Side-chain substitutions in a minibinder against dihydroneopterin aldolase

Dihydroneopterin aldolase is an enzyme of folate biosynthesis. The site considered here combined a short helix, neighbouring strands and a proline-rich loop, and it faced a 66-residue helical minibinder.

Target sequence: MNDIIFLNGMRFYGYHGVLAAENDIGQIFVVDITLKVDLSYAGQSDDVKDTVNYGEVYKDVKSIVEGPRSCLIEHLAERIAKHINSHYNRVMETKVRITKENPPIPGHYDGVGIEIVREND

Starting binder: SKELVIQILELLIIRLENPSNRDREIIFRQIMYTIEKYKLKMDVSPDMTNEQLIEKIKEEIKKLKQ

A model of the two together, with the target as the first chain:
Amino acid sequence: MNDIIFLNGMRFYGYHGVLAAENDIGQIFVVDITLKVDLSYAGQSDDVKDTVNYGEVYKDVKSIVEGPRSCLIEHLAERIAKHINSHYNRVMETKVRITKENPPIPGHYDGVGIEIVREND
Amino acid sequence: SKELVIQILELLIIRLENPSNRDREIIFRQIMYTIEKYKLKMDVSPDMTNEQLIEKIKEEIKKLKQ
């Protein structure tokens, strides 16, 4: 089964980073989330109780990214994936992609980031 | 400390110099925040080009290193 729910391009202002300047002035973090969820039951019942409420997922991600800072975006992504897997039992797998558009790296790029995948066991 | 302020100003130059950076309004707000928080005497305006902003920031770094 390969059904997914996705939340793409969520933009939050946060203070994550190893550099003290990043922790002081902050930056935009772009979060993309893909949730493996069997959608066949909700597709037949037309009942919101039978799926994952992406409005609630958005609020959870916002709270984490705008909350206590992490040194590494790998750790931030881990916190998000663990939260989703533990609070949404219909989610079989959480994929989290975090992008820094303004990292402390001189150069010409759209951003730098990481992507993790975590099964809900 | 002066070292932290210099680090912040250098980061802002990096952000202004990336041609793919599209968040100019956010960067300008970060400049104003830094000026206000650390009470810097920099005259900047939203009408300035990235190059003009970089020059102002470099002038302030030079003053802080003296």

No binder described here was made or tested; all structures and binding effects are predictions.

The binder's first helix lay across target residues L19 to I25 and reached P104 to P106. The loop after it met target H108 to D110, and the second helix faced target R11, Y13, D24, I28 and E101. Each candidate was built from the running best, initially the starting binder, and compared with it.

The first candidate, L11H/S20G, had a predicted affinity greatly diminished from that of the start. Binder L11, in the first helix, had nestled among target A21, E22, I25 and P104, whereas histidine kept only A21 and P104. In the binder's loop, glycine gave up the hydrogen bonds from S20 to target H108 and D110. A polar ring in a largely nonpolar hollow and a looser loop could each have hurt, but the pair did not separate these effects.

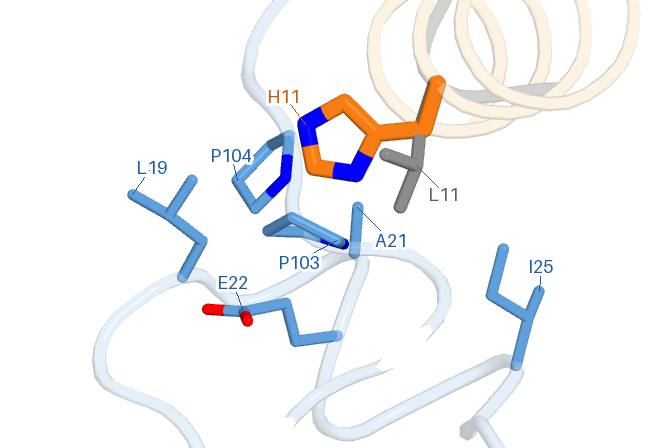
L11H among target A21, E22, I25 and P104, with the old side chain gray, the new one orange and target residues blue. These views use one predicted model apiece and draw its polar contacts as dashes; the text goes by what most predictions agree on, which may be fewer bonds.

Introducing R15Y lowered predicted binding. From the first helix, binder R15 had hydrogen-bonded to the backbone of target G26 and N102. Tyrosine still rested against N102 but made neither bond, and binder S20 lost its bond to target H108. Arginine's long, flexible chain and multiple donors probably suited those backbone groups in a way that a rigid ring could not.

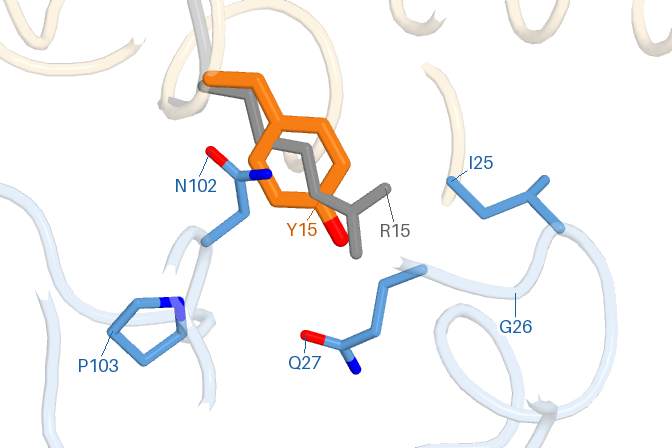
R15Y beside target G26, Q27 and N102.

Once S20L was in the sequence, computed affinity was lower. Leucine lay against target H108 and Y109, but it had no counterpart to the serine hydroxyl that had bonded to H108 and D110. Nonpolar contact seemed a poor exchange for hydrogen bonding at this loop position.

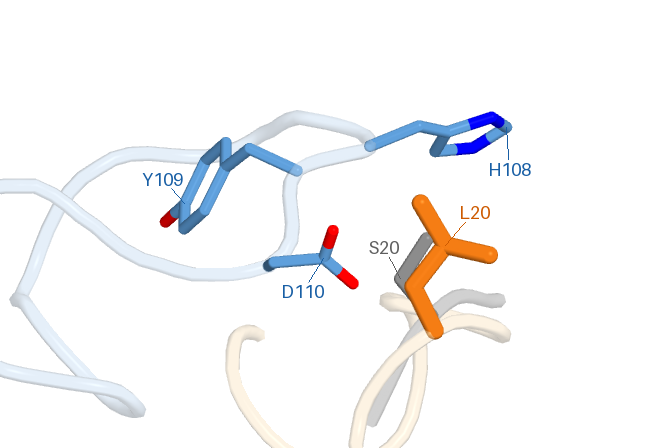
S20L next to target H108, Y109 and D110.

In terms of predicted binding, the D23Y variant was improved. Binder D23, in the second helix, had formed a salt bridge with target R11 while sitting close to the like charge of target E101. Tyrosine hydrogen-bonded to both and packed against target I28 and E101. Relief of repulsion and the added packing plausibly outweighed the lost salt bridge, since a neutral hydroxyl can partner either charge. This candidate became the running best.

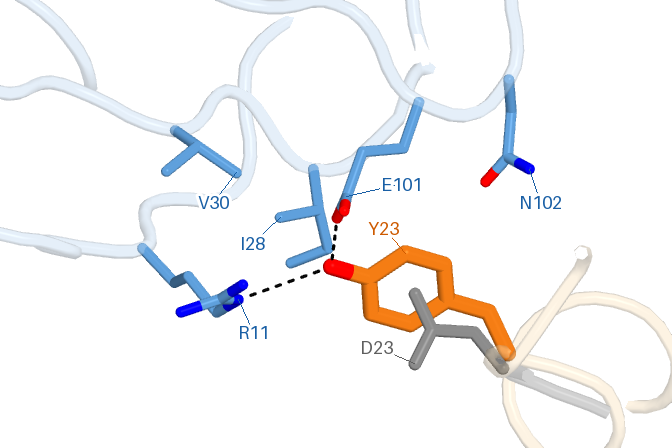
D23Y with target R11, I28 and E101.

Computationally, the binder carrying Q7E/S20K compared favorably with the running best. In the first helix, glutamate preserved the glutamine's packing on target L19 and A21 and its hydrogen bond to the A21 backbone. Lysine traded the serine's bonds for ones to the backbone of target E101 and Y109, and lay along the acidic E101 and D110. Binder N18 also gained contact with target G107 and H108, while binder I14 and P19 lost their packing on target I105 and H108, respectively.

A long, positive donor seemed well suited to this acidic patch, though neither substitution could be credited alone. Both were carried forward with D23Y as the running best.

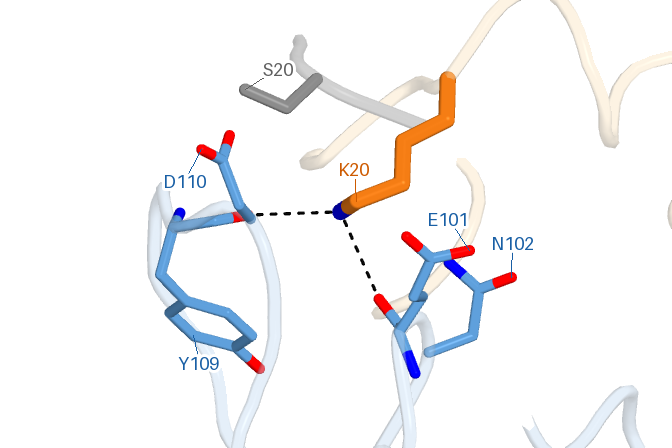
S20K near target E101, Y109 and D110, with the old binder laid onto the new pose.

With K65R, predicted affinity was essentially retained. This position lay in the binder's third helix, where neither lysine nor arginine made lasting contact with the target. Swapping one positive side chain for another away from the interface apparently mattered little, and K65 stayed.

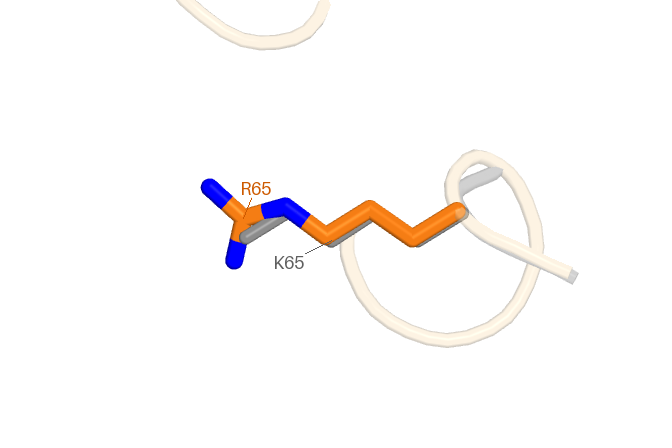
K65R, with no target residue close enough to be drawn.

Introducing R15Y/N50D reduced modelled binding. Tyrosine again kept the packing on target N102 while forfeiting the arginine's bonds to the G26 and N102 backbone, and a new contact between binder Y23 and N102 did not make up the difference. Position 50, in the third helix, had no persistent target contact before or after. Given the earlier result for R15Y alone, the missing arginine was the likelier cause.

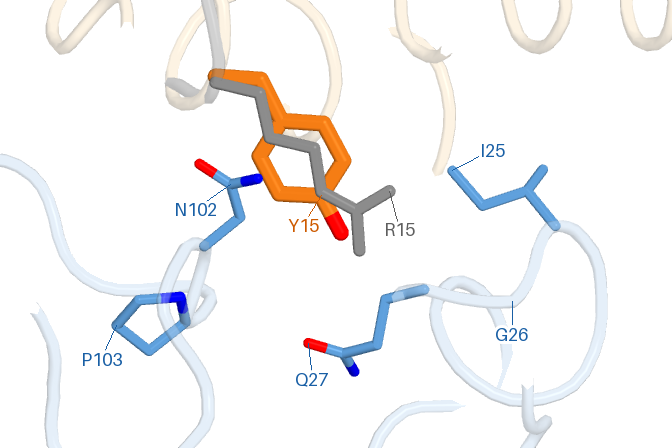
R15Y, from the R15Y/N50D candidate, beside target G26 and N102.

Once Y38R was in place, expected affinity was about the same. Binder Y38, in the second helix, had hydrogen-bonded to target D24, and arginine formed a salt bridge with it instead. Binder K37 already paired with that aspartate, so a second positive charge may have had little to add. The running best kept Y38.

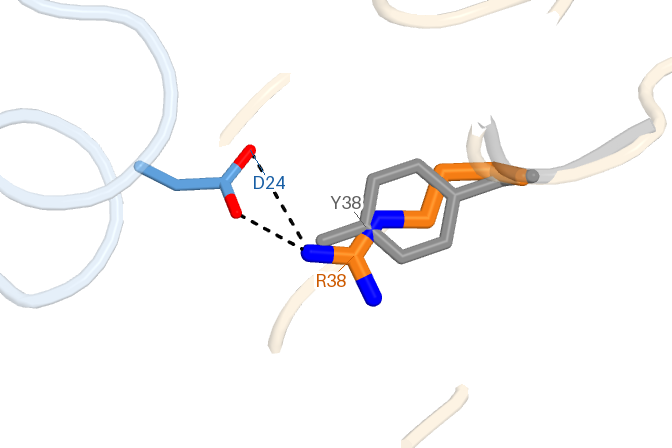
Y38R facing target D24.

As for binding, the R15A variant was predicted to be impaired. Alanine only grazed target N102 and could not bond to the backbone there or at G26. A large ring and a small methyl group had now both fallen short at position 15, which suggested that the arginine's hydrogen bonds mattered more than simply filling or clearing the space.

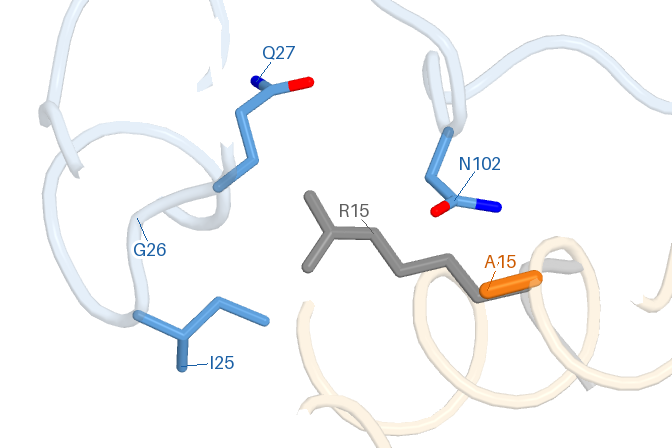
R15A near target G26 and N102.

In the calculations, the binder carrying N18Q bound less favorably than the running best. Binder N18, in the loop, had bonded to the backbone of target G107 and Y109 and packed against G107 and H108. Glutamine, longer by one methylene, bonded instead to target N102 and Y109 and the backbone of P103 and I105. Meanwhile, binder R15 lost its bond to the N102 backbone. The longer amide may have intruded on the arginine's site, so its new bonds brought no net gain.

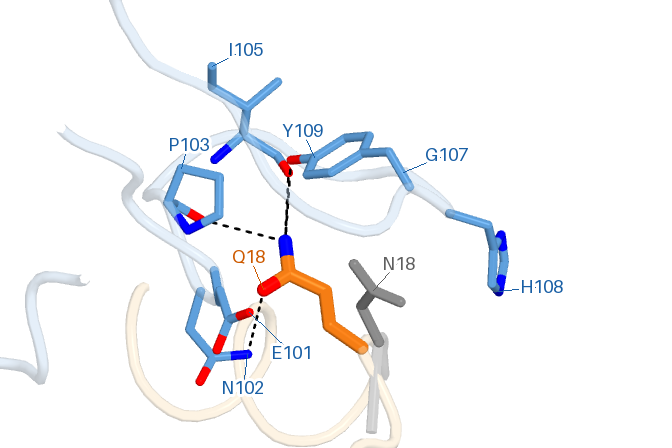
N18Q within the target loop that includes N102, P103, I105, G107 and Y109.

Under L4Q, computed affinity was diminished. Binder L4, near the start of the first helix, had covered target A20, whereas glutamine found no stable partner. Binder Y33 gained a hydrogen bond to target D24, evidently without compensating. An alanine side chain offers only a methyl group, which probably made leucine a better neighbour than a polar amide.

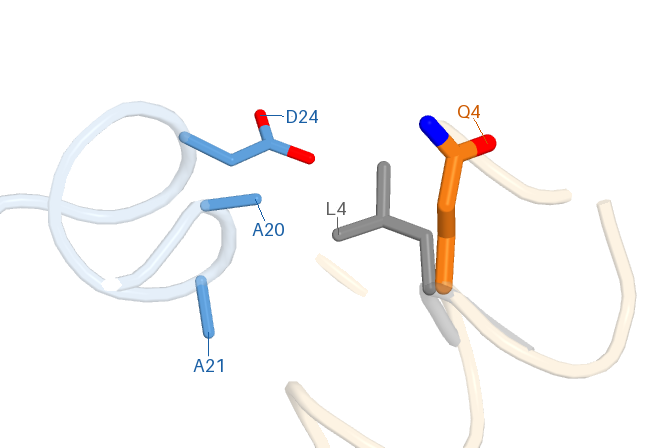
L4Q near target A20, A21 and D24.

Introducing Q30E weakened predicted binding. Binder Q30, in the second helix, had hydrogen-bonded to target Y13 and the backbone of G26. Glutamate held on to Y13 but lost G26, and binder Y23 lost its bond to target R11. Glutamine can both donate and accept hydrogen bonds, while charged glutamate only accepts them, so the likely cost was a missing donor for the backbone carbonyl.

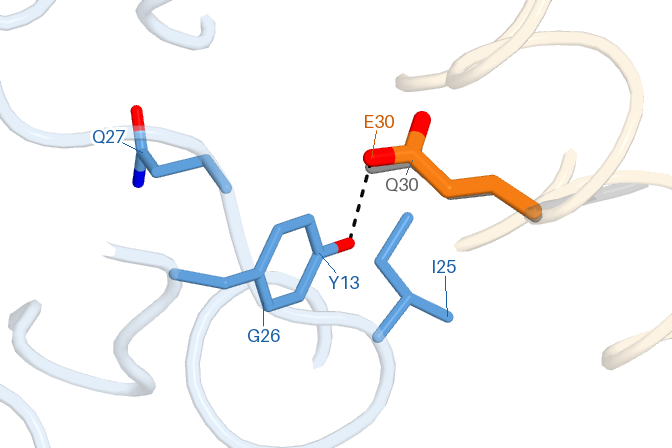
Q30E beside target Y13 and G26.

Once N18R/K37R was in the sequence, modelled affinity was lower. In the second helix, R37 preserved the lysine's salt bridge to target D24. In the loop, R18 kept the bond to the target Y109 backbone but left G107 and H108, reaching toward E101 and N102. Binder K20 lost its hold on target E101, and binder R15 again lost its bond to the N102 backbone. The echo of N18Q suggested that longer side chains at position 18 competed with their neighbours, although K37R was not assessed alone.

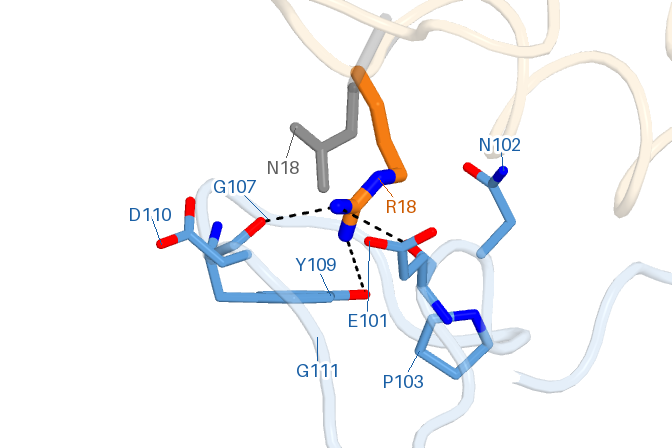
N18R among target E101, N102, G107 and Y109.

For binding, the L11A variant was predicted to be severely impaired. Alanine reached only target P104, abandoning A21, E22 and I25. The damage spread along the first helix, as binder L4 came away from target A20 and binder E7 from A21, and a few new contacts elsewhere did not offset it. Leucine thus appeared to anchor this helix, a reading consistent with the large loss for L11H/S20G.

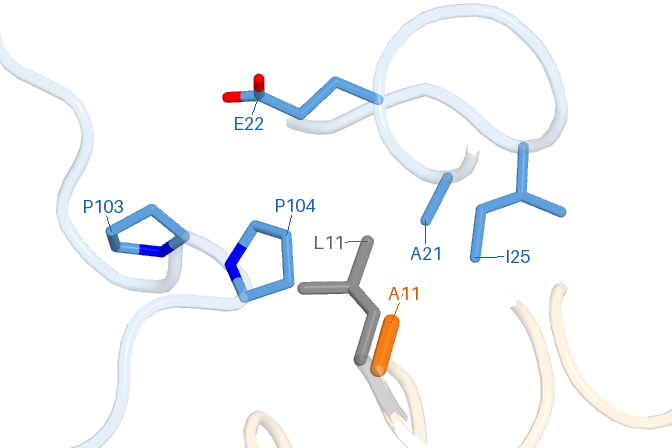
L11A among target A21, E22, I25 and P104.

Computationally, the binder carrying E7R compared unfavorably with the running best. Arginine merely brushed target A21, giving up the glutamate's packing on L19 and A21 and its bond to the A21 backbone. Glutamine and glutamate had both made these contacts, so their shared length and ability to accept a hydrogen bond were probably what fitted here.

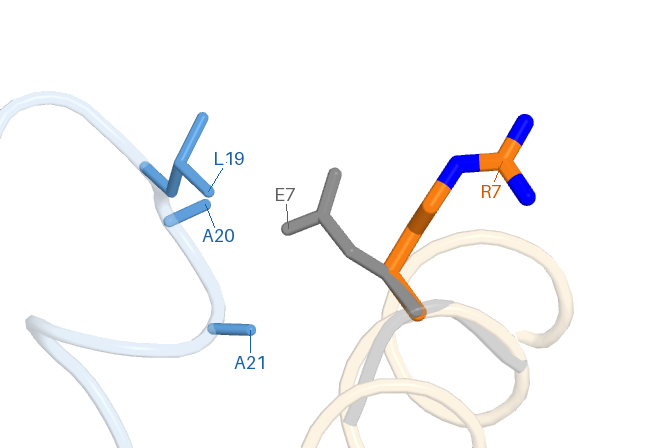
E7R next to target L19, A20 and A21.

With L12V/Y38H, predicted affinity was broadly retained. Valine in the first helix scarcely reached target I25, which binder L12 had packed against, and histidine lost the tyrosine's hydrogen bond to target D24. Binder Q30 picked up contact with I25, perhaps compensating. Both positions seemed tolerant, but neither substitution was kept.

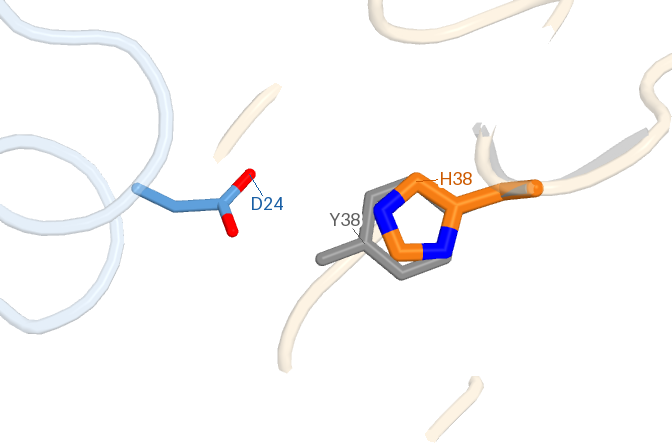
Y38H near target D24.

The best design overall carried Q7E/S20K/D23Y. It was predicted to bind better than the starting binder, and its interface was modelled with confidence.

Final binder: SKELVIEILELLIIRLENPKNRYREIIFRQIMYTIEKYKLKMDVSPDMTNEQLIEKIKEEIKKLKQ

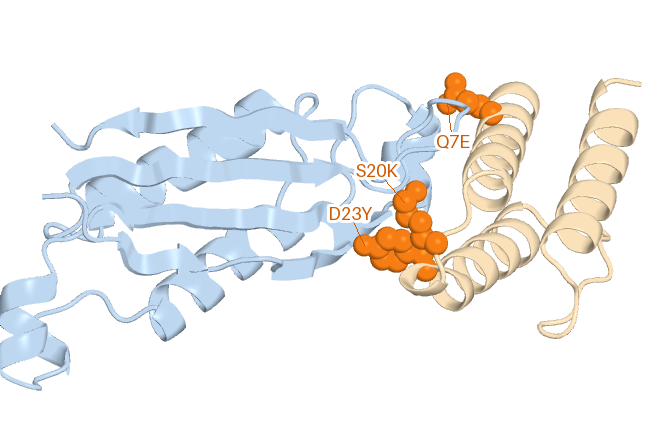
The whole final complex, with the target pale blue, the binder pale orange and the side chains that differ from the start as orange spheres.

Taken together, the predictions favored a nonpolar anchor surrounded by well-placed hydrogen bonds. The anchor was binder L11, set among target A21, E22, I25 and P104 and supported by leucine at binder position 4 over target A20. The target's backbone accounted for many of the polar preferences: binder position 7 suited glutamate or glutamine at target A21, position 15 arginine at G26 and N102, position 18 a short asparagine at G107 and Y109, and position 30 glutamine at G26 and the Y13 side chain.

Between the opposite charges of target R11 and E101, the predictions preferred tyrosine to aspartate at binder position 23. Position 20 did best with a hydrogen-bond donor, with lysine favored in combination with Q7E. Binder positions 12, 38 and 65 tolerated the substitutions tried. The predictions argued against shrinking the anchor or making it polar, placing a polar residue at position 4, replacing R15, lengthening N18, and putting arginine at position 7, leucine at 20 or glutamate at 30.